# Residue swaps in a nanobody designed against RelE

The target was the bacterial addiction module toxin RelE.

Target sequence: MHILTIILVRMTDKRFHLIYDTEFVVQMRSIERKYHSLIRETIEQQLVLEPDVETHNRKQLVRATTFGARWELRFDANNEFRLFYSIYPEKAEVHILAIGIKVRERLYIGGKEVKL

Starting nanobody, numbered sequentially rather than by an antibody scheme: EVQLVESGGGLVEAGGSLRLSCVASGLTFDTSAMAWFRQVPGQEREFVSHIIWDEVFAYYADSVKGRFTISRDNAKNAMYLQMNELKPDDTAVYYCAAAKRLSNNLDRPSDYDFWGQGTQVTVSS

Predicted complex (target, then binder):
Amino acid sequence: MHILTIILVRMTDKRFHLIYDTEFVVQMRSIERKYHSLIRETIEQQLVLEPDVETHNRKQLVRATTFGARWELRFDANNEFRLFYSIYPEKAEVHILAIGIKVRERLYIGGKEVKL
Amino acid sequence: EVQLVESGGGLVEAGGSLRLSCVASGLTFDTSAMAWFRQVPGQEREFVSHIIWDEVFAYYADSVKGRFTISRDNAKNAMYLQMNELKPDDTAVYYCAAAKRLSNNLDRPSDYDFWGQGTQVTVSS
Repeated sequence: MHILTIILVRMTDKRFHLIYDTEFVVQMRSIERKYHSLIRETIEQQLVLEPDVETHNRKQLVRATTFGARWELRFDANNEFRLFYSIYPEKAEVHILAIGIKVRERLYIGGKEVKL
Repeated sequence: EVQLVESGGGLVEAGGSLRLSCVASGLTFDTSAMAWFRQVPGQEREFVSHIIWDEVFAYYADSVKGRFTISRDNAKNAMYLQMNELKPDDTAVYYCAAAKRLSNNLDRPSDYDFWGQGTQVTVSS
């Protein structure tokens, strides 16, 4: 009991490494530089400790996106940013796959409207 | 073949500044993570700073925060380290390193695939 409890506590308190896909880097170039600090801070605040826990901001997707994301993070004051990621618990990794912005109920990634 | 070539090292008095440069070839520079490490003889390489794709995604060792600034110029395939308020403890060989993996956690030498030959920085009292 105590050994298993200690092991379980360590696994639930682990920190995830953030792995950024090259498409995410390209997509960041279409976002104004004034938002880049907010994006970095949000990613690190939200995804390093409990990326696999649903909240008002973090939701598991019903189906993987065409670029392989299983999770979505929504953020900023109007929840206009959408960050798409997947989790690899055995490696303690979160893969940051895409970023988009919602404008009038339409999602844009890299400046192009997408349907998920 | 990937090559990383450092320059800009030298002798400087405490409180002074230096700017190091690293020019890369043979790699997809604008999507590679870049880093500076330093080494004193007889010790392991110490993390100084890494940068993923721009200065907003830059990370620093606590010992250099507020004094050193990492930057990159993708058009020139170059990375820089602006070192201000230098201290004798900053004396070391400074190495440029590159990794194909883009991560917020690239603070160990084993995280890097390619290395330069190093440039000496000496800070006198």

All structures and binding outcomes here were predicted by computer, not measured.

## F57Q

The F57Q variant was dropped, as it was predicted to bind far worse than the starting design, which served as the template. In the binder's CDR2, Phe57 had rested against target Tyr20, Met28 and Arg40. Glutamine reached only Arg40, adding a hydrogen bond there. Binder Trp53 picked up target His36, but Ile52 left target Tyr20 and Val56 let go of Arg40. A polar amide probably could not replace a ring on this largely hydrophobic patch.

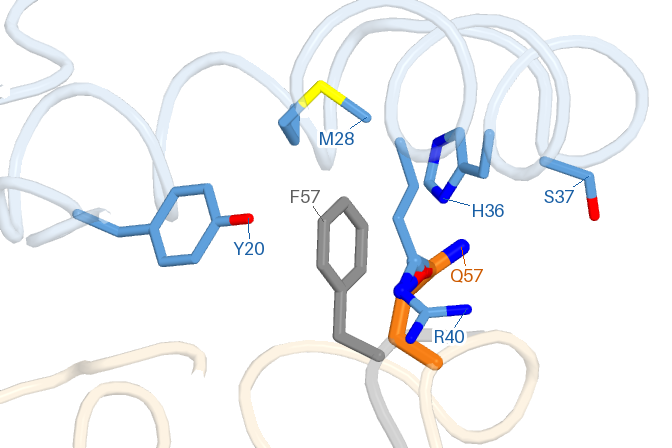
F57Q, with the old side chain in gray, the new one in orange and target Tyr20, Met28, His36, Ser37 and Arg40 in blue. Each close-up shows one of several predicted models, with close polar atoms joined by dashes; only those that persist from model to model count as bonds in the text.

## R101D

In the model, the R101D variant engaged the target less strongly than the template did. Arg101 in CDR3 had lain against target Ile19 and formed a salt bridge with target Glu93, whereas aspartate made no lasting contact. It was probably too short to reach Ile19, and its charge matched that of Glu93.

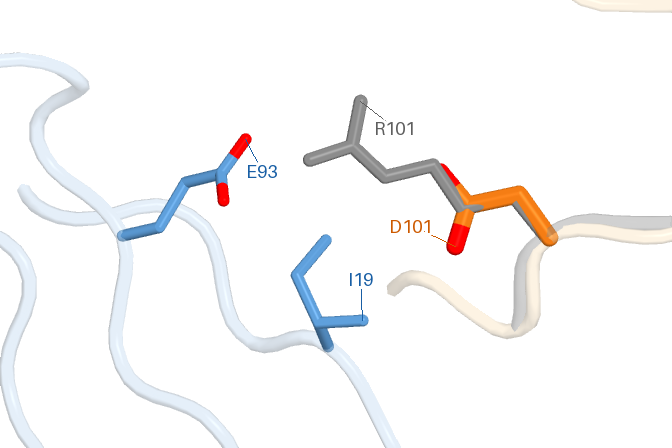
R101D beside target Ile19 and Glu93.

## F57S

With F57S made, the binder was expected to bind worse than the template. Ser57 touched target Arg40 and made a backbone hydrogen bond to it, but lost target Tyr20 and Met28. Binder Leu102 gained target Val25, while Val56 and Asn105 stopped packing against target Arg40 and His17, respectively. The missing ring again seemed the likely cost, though the contacts did not clearly show why serine fared less badly than glutamine.

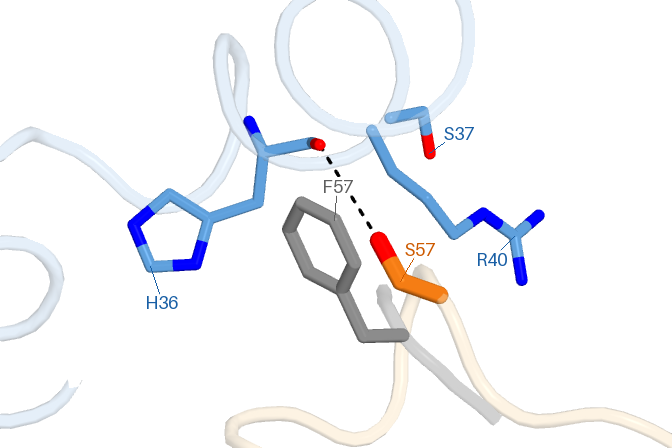
F57S near target His36, Ser37 and Arg40, with the old binder laid onto the new pose.

## S103V

The S103V variant was set aside for weaker predicted binding. Ser103 in CDR3 had hydrogen-bonded to the backbone of target Leu18. Valine, which has no hydroxyl, leaned on target Ile19 instead. Binder Tyr59 gained packing against target Glu44, but Asp30 lost its salt bridge to target Arg29 and Val56 its packing against Arg40. The branched side chain may have fitted poorly beside the target strand, so the lost hydrogen bond was not necessarily the cause.

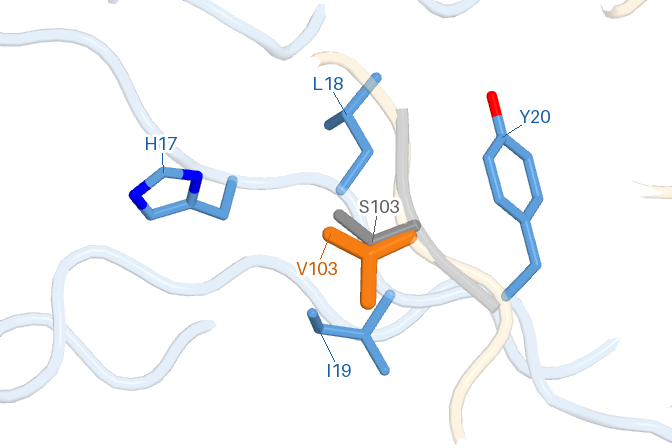
S103V alongside target His17, Leu18, Ile19 and Tyr20.

## R101F and S103G

The variant carrying R101F and S103G was computed to engage the target far less strongly than the template did. These CDR3 swaps removed the side chains that had met target Ile19, Glu93 and the Leu18 backbone. The model could not place this binder reliably, so there were no new contacts to read. Lost charge pairing and a floppier loop were both plausible causes, but could not be separated.

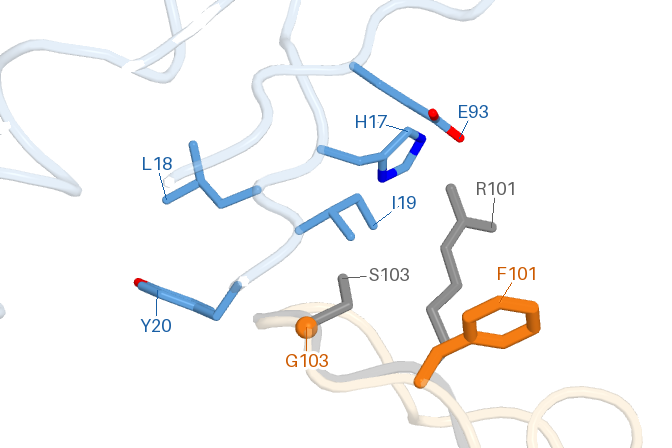
R101F and S103G with target His17, Leu18, Ile19, Tyr20 and Glu93.

## A58G

With A58G in place, the binder was predicted to bind about equally well, and the template stayed unchanged. Ala58 in CDR2 had made a backbone hydrogen bond to target Arg40. Glycine held no stable contact, and binder Val56 came away from target His36 and Arg40. In apparent compensation, binder Trp53 packed against Arg40, Asp54 formed a salt bridge with it, and Thr31 reached target Val25.

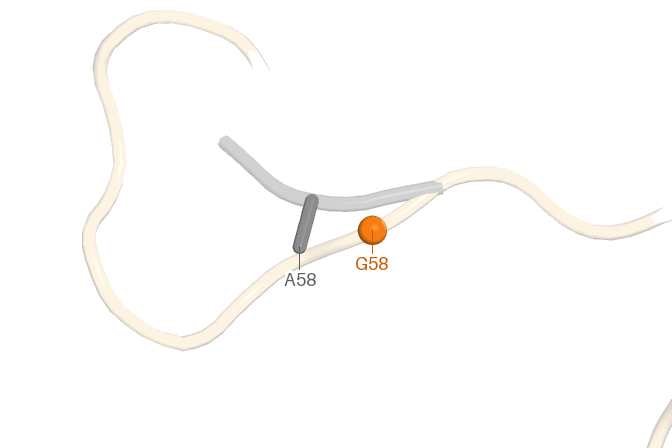
A58G, with no target residue near enough to be drawn.

## Y59L and L102P

The variant combining Y59L and L102P was discarded, its modelled binding being far worse. Tyr59 in CDR2 had packed against target Arg40 and hydrogen-bonded to target Glu44, whereas leucine only grazed Arg40. In CDR3, Pro102 kept the backbone hydrogen bond and packing with target Tyr20 but lost Thr22. Among other shifts, binder Ser103 traded its bond to target Leu18 for contact with Ile19. Either the missing tyrosine or proline's constraint on the loop could have been responsible.

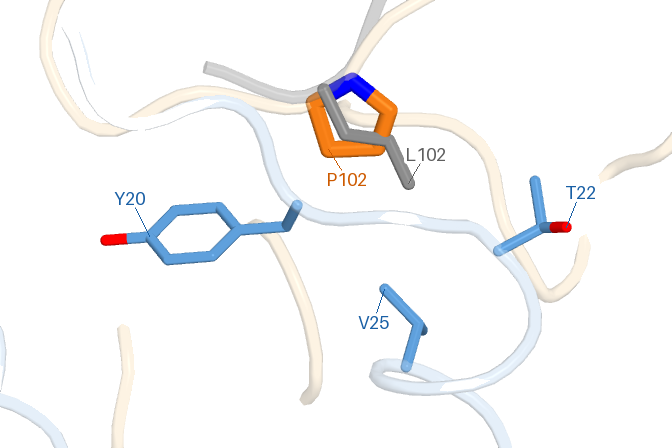
L102P next to target Tyr20, Thr22 and Val25.

## D30L

The D30L variant was predicted to engage the target about as strongly as the template did, and was not carried forward. Asp30 in CDR1 had formed a salt bridge with target Arg29, while leucine settled against Val25 on the same target helix. A hydrophobic contact appeared to be a fair exchange for the charge pair.

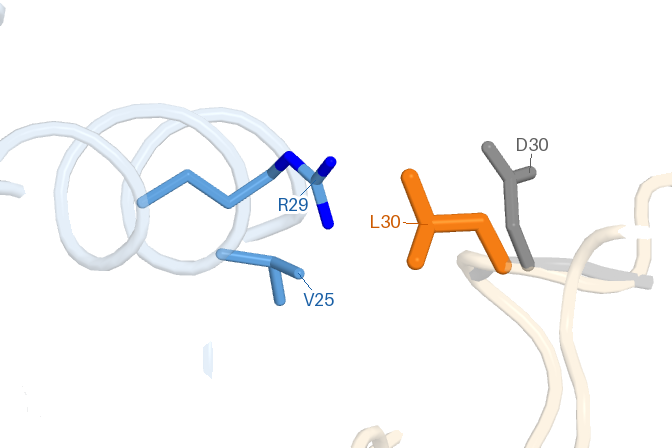
D30L near target Val25 and Arg29.

## F57W and Y59D

Once F57W and Y59D were made, the binder was expected to bind about as well as before, so the template stood. Trp57 still covered target Met28 and Arg40, although both it and binder Ile52 lost target Tyr20. Asp59 replaced tyrosine's packing against Arg40 and its bond to target Glu44 with a salt bridge to Arg40. Keeping a ring and adding a complementary charge may have offset the losses, but neither swap was tested alone.

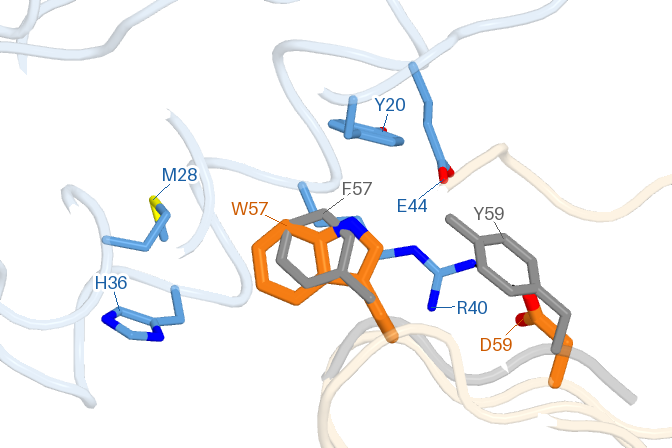
F57W and Y59D among target Tyr20, Met28, His36, Arg40 and Glu44.

## W53R

The W53R variant was dropped, with far worse predicted binding. Trp53 in CDR2 had lain against target Tyr20, Phe24 and Val25. With arginine there, no dependable arrangement of the complex emerged. A long, positively charged side chain may have been unwelcome on a hydrophobic patch close to target Arg29.

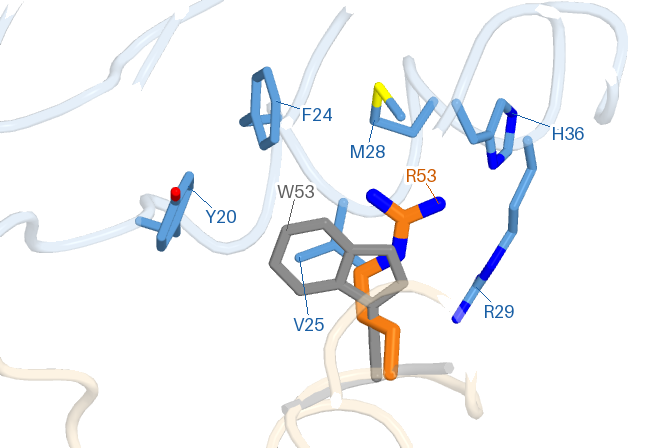
W53R laid onto the earlier design's pose, near target Tyr20, Phe24, Val25, Met28, Arg29 and His36.

## I52W and L102W

In the model, the variant with I52W and L102W engaged the target far less strongly than the template did. Trp52 in CDR2 kept contact with target Tyr20 and added Arg40. Trp102 in CDR3 retained its packing and backbone bond with Tyr20 but exchanged target Thr22 for Val25. Meanwhile, binder Val56 lost its hold on target His36 and Arg40. Extra bulk around Tyr20, from either ring or both, may have pushed CDR2 out of place.

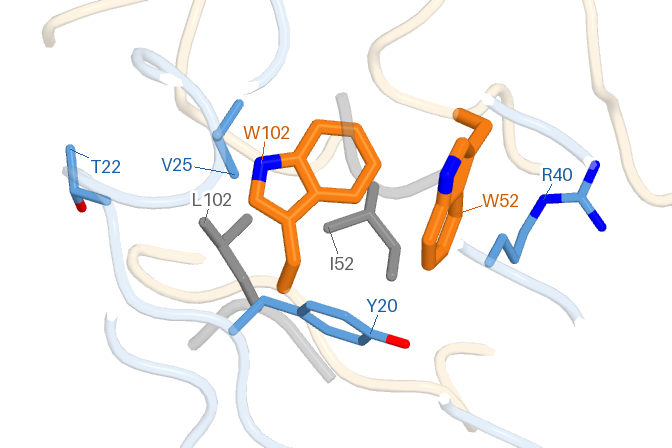
I52W and L102W with target Tyr20, Thr22, Val25 and Arg40.

## Y112L

With Y112L made, the binder was predicted to bind better, and this variant became the template. Neither tyrosine nor leucine at this CDR3 position made a persistent contact with the target, and binder Ser103 lost its hydrogen bond to the backbone of target Leu18. The contacts did not explain the gain, although an indirect effect on loop shape was possible.

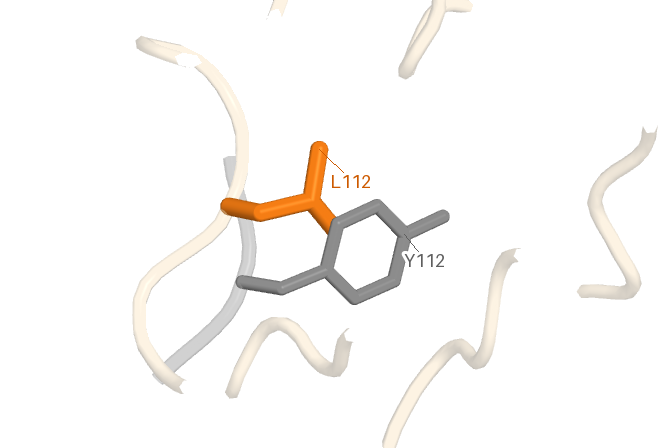
Y112L, with no target residue close enough to show.

## L102N and R108L

The variant adding L102N and R108L was rejected, as it was computed to bind far worse than the Y112L template. Asn102 kept the backbone bond and packing with target Tyr20 but lost Thr22, while binder Ser103 regained its bond to target Leu18. Position 108, also in CDR3, had no stable target contact before or after. Asparagine may have suited the surface less well than leucine, but an indirect cost from R108L could not be excluded.

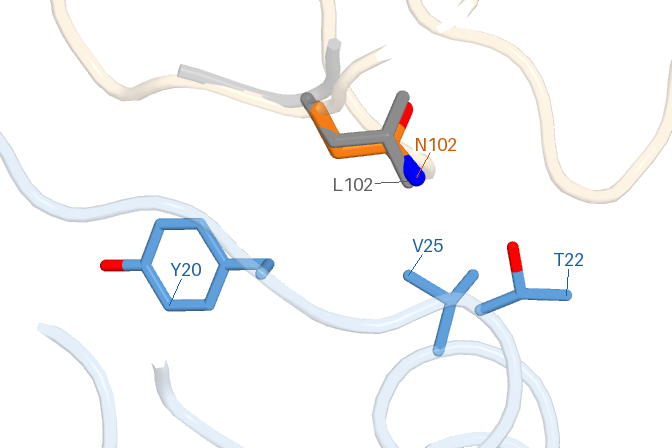
L102N beside target Tyr20, Thr22 and Val25.

## N104V

The N104V variant was modelled as engaging the target far less strongly than the template did. Asn104 in CDR3 had packed against target Leu18 and bonded to its backbone through both main chain and side chain. Valine kept the packing and main-chain bond and also touched target Tyr20, but could not make the side-chain bond. Although binder Asn105 gained a bond to the Leu18 backbone, the strand edge seemed to need a polar partner at position 104 itself.

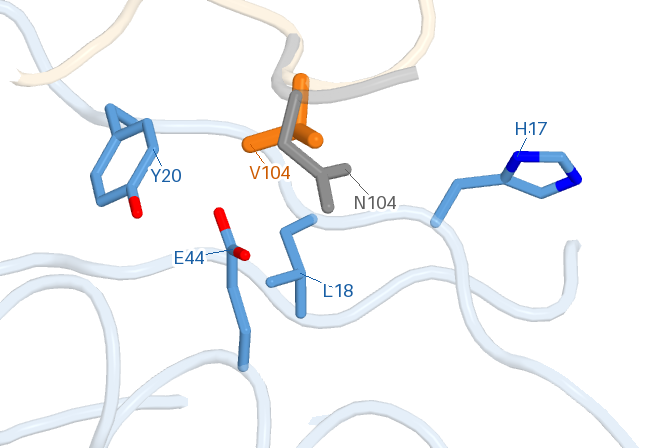
N104V with target His17, Leu18, Tyr20 and Glu44.

## D54I

With D54I introduced, the binder was expected to bind about equally well, and the swap was not kept. In the template, Asp54 in CDR2 had formed a salt bridge with target Arg33, whereas isoleucine rested on target His36. As at binder position 30, nonpolar packing apparently made up for a lost charge pair.

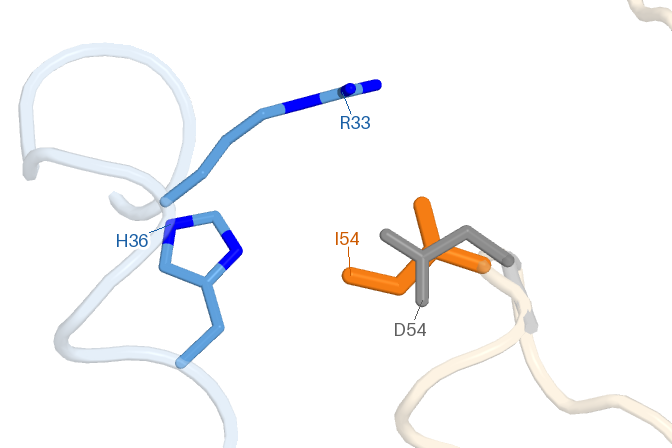
D54I near target Arg33 and His36.

## N104D and D107S

The variant with N104D and D107S was a keeper: it was predicted to bind better and became the template, retaining Y112L. Asp104 preserved asparagine's contacts with target Leu18 and added packing and a hydrogen bond to target His17, to which binder Asn105 no longer hydrogen-bonded. Binder Asp54 also gained a bond to target His36. Position 107 in CDR3 made no lasting contact either way. Aspartate's similar shape and hydrogen-bond acceptors offered a plausible explanation, though D107S might have contributed indirectly.

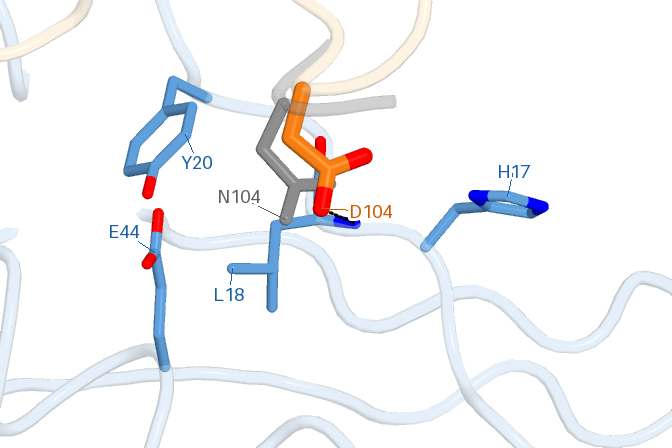
N104D with target His17, Leu18, Tyr20 and Glu44.

## W53G

The W53G variant was predicted to engage the target more strongly than the template did, and was carried forward. Binder Trp53 had covered target Tyr20, Phe24, Val25 and Met28, while glycine merely brushed Val25. Its neighbours did more, however: Phe57 reached target Phe24, Asp54 packed against target Arg33, and Glu55 formed a salt bridge with that arginine. Binder Tyr59 lost its bond to target Glu44. Less bulk and a more flexible backbone may have let CDR2 settle against the target, without the positive charge that W53R had introduced.

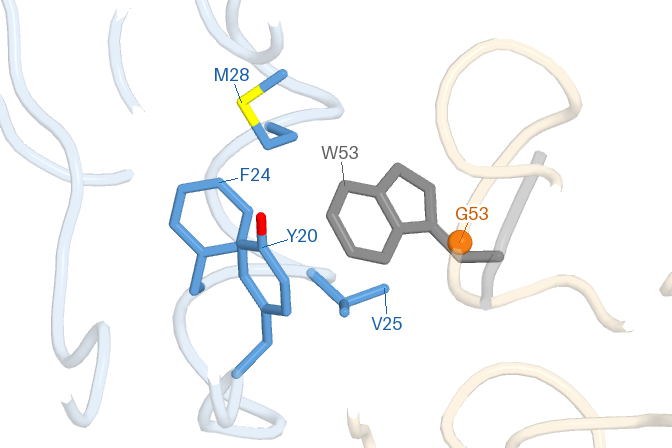
W53G beside target Tyr20, Phe24, Val25 and Met28.

## The final design

The best design carried W53G, N104D, D107S and Y112L. It was predicted to bind far better than the starting nanobody, and its interface was modelled with confidence.

Final sequence: EVQLVESGGGLVEAGGSLRLSCVASGLTFDTSAMAWFRQVPGQEREFVSHIIGDEVFAYYADSVKGRFTISRDNAKNAMYLQMNELKPDDTAVYYCAAAKRLSDNLSRPSDLDFWGQGTQVTVSS

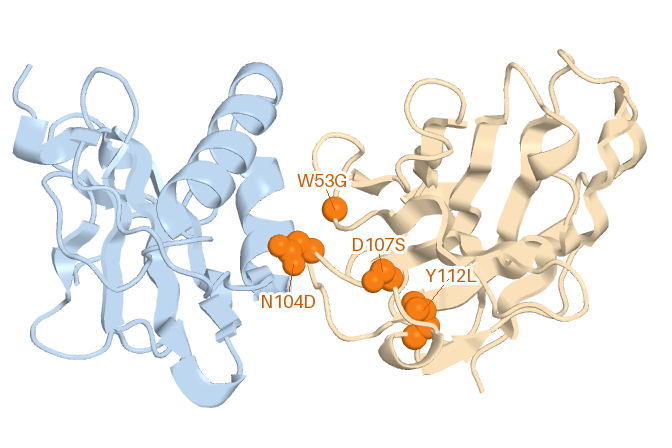
The whole final complex, with the target in pale blue, the binder in pale orange and the side chains that differ from the start as orange spheres.

## What the predictions favored against RelE

Along the target strand from His17 to Tyr20, the predictions favored a CDR3 that combined backbone hydrogen bonds with closely fitting side chains. Binder position 104 did best with a small polar residue, aspartate in the final design, bonding to target His17 and Leu18. Arginine suited position 101, where it reached target Ile19 and Glu93. Leu102 also stayed, although its replacements were only tested alongside other swaps.

Against the target helices, the predictions favored an aromatic ring at binder position 57, facing target Tyr20, Phe24, Met28 and Arg40. Binder Val56, Ala58 and Tyr59 also held Arg40, and glycine at 53 appeared to help Asp54 and Glu55 meet target Arg33. Positions 30 and 54 accepted either acidic or hydrophobic side chains, and leucine at 112 helped without a lasting target contact.

The predictions disfavored polar replacements for the ring at 57, arginine at 53, aspartate at 101, valine at 103 or 104, and tryptophans at 52 and 102 together.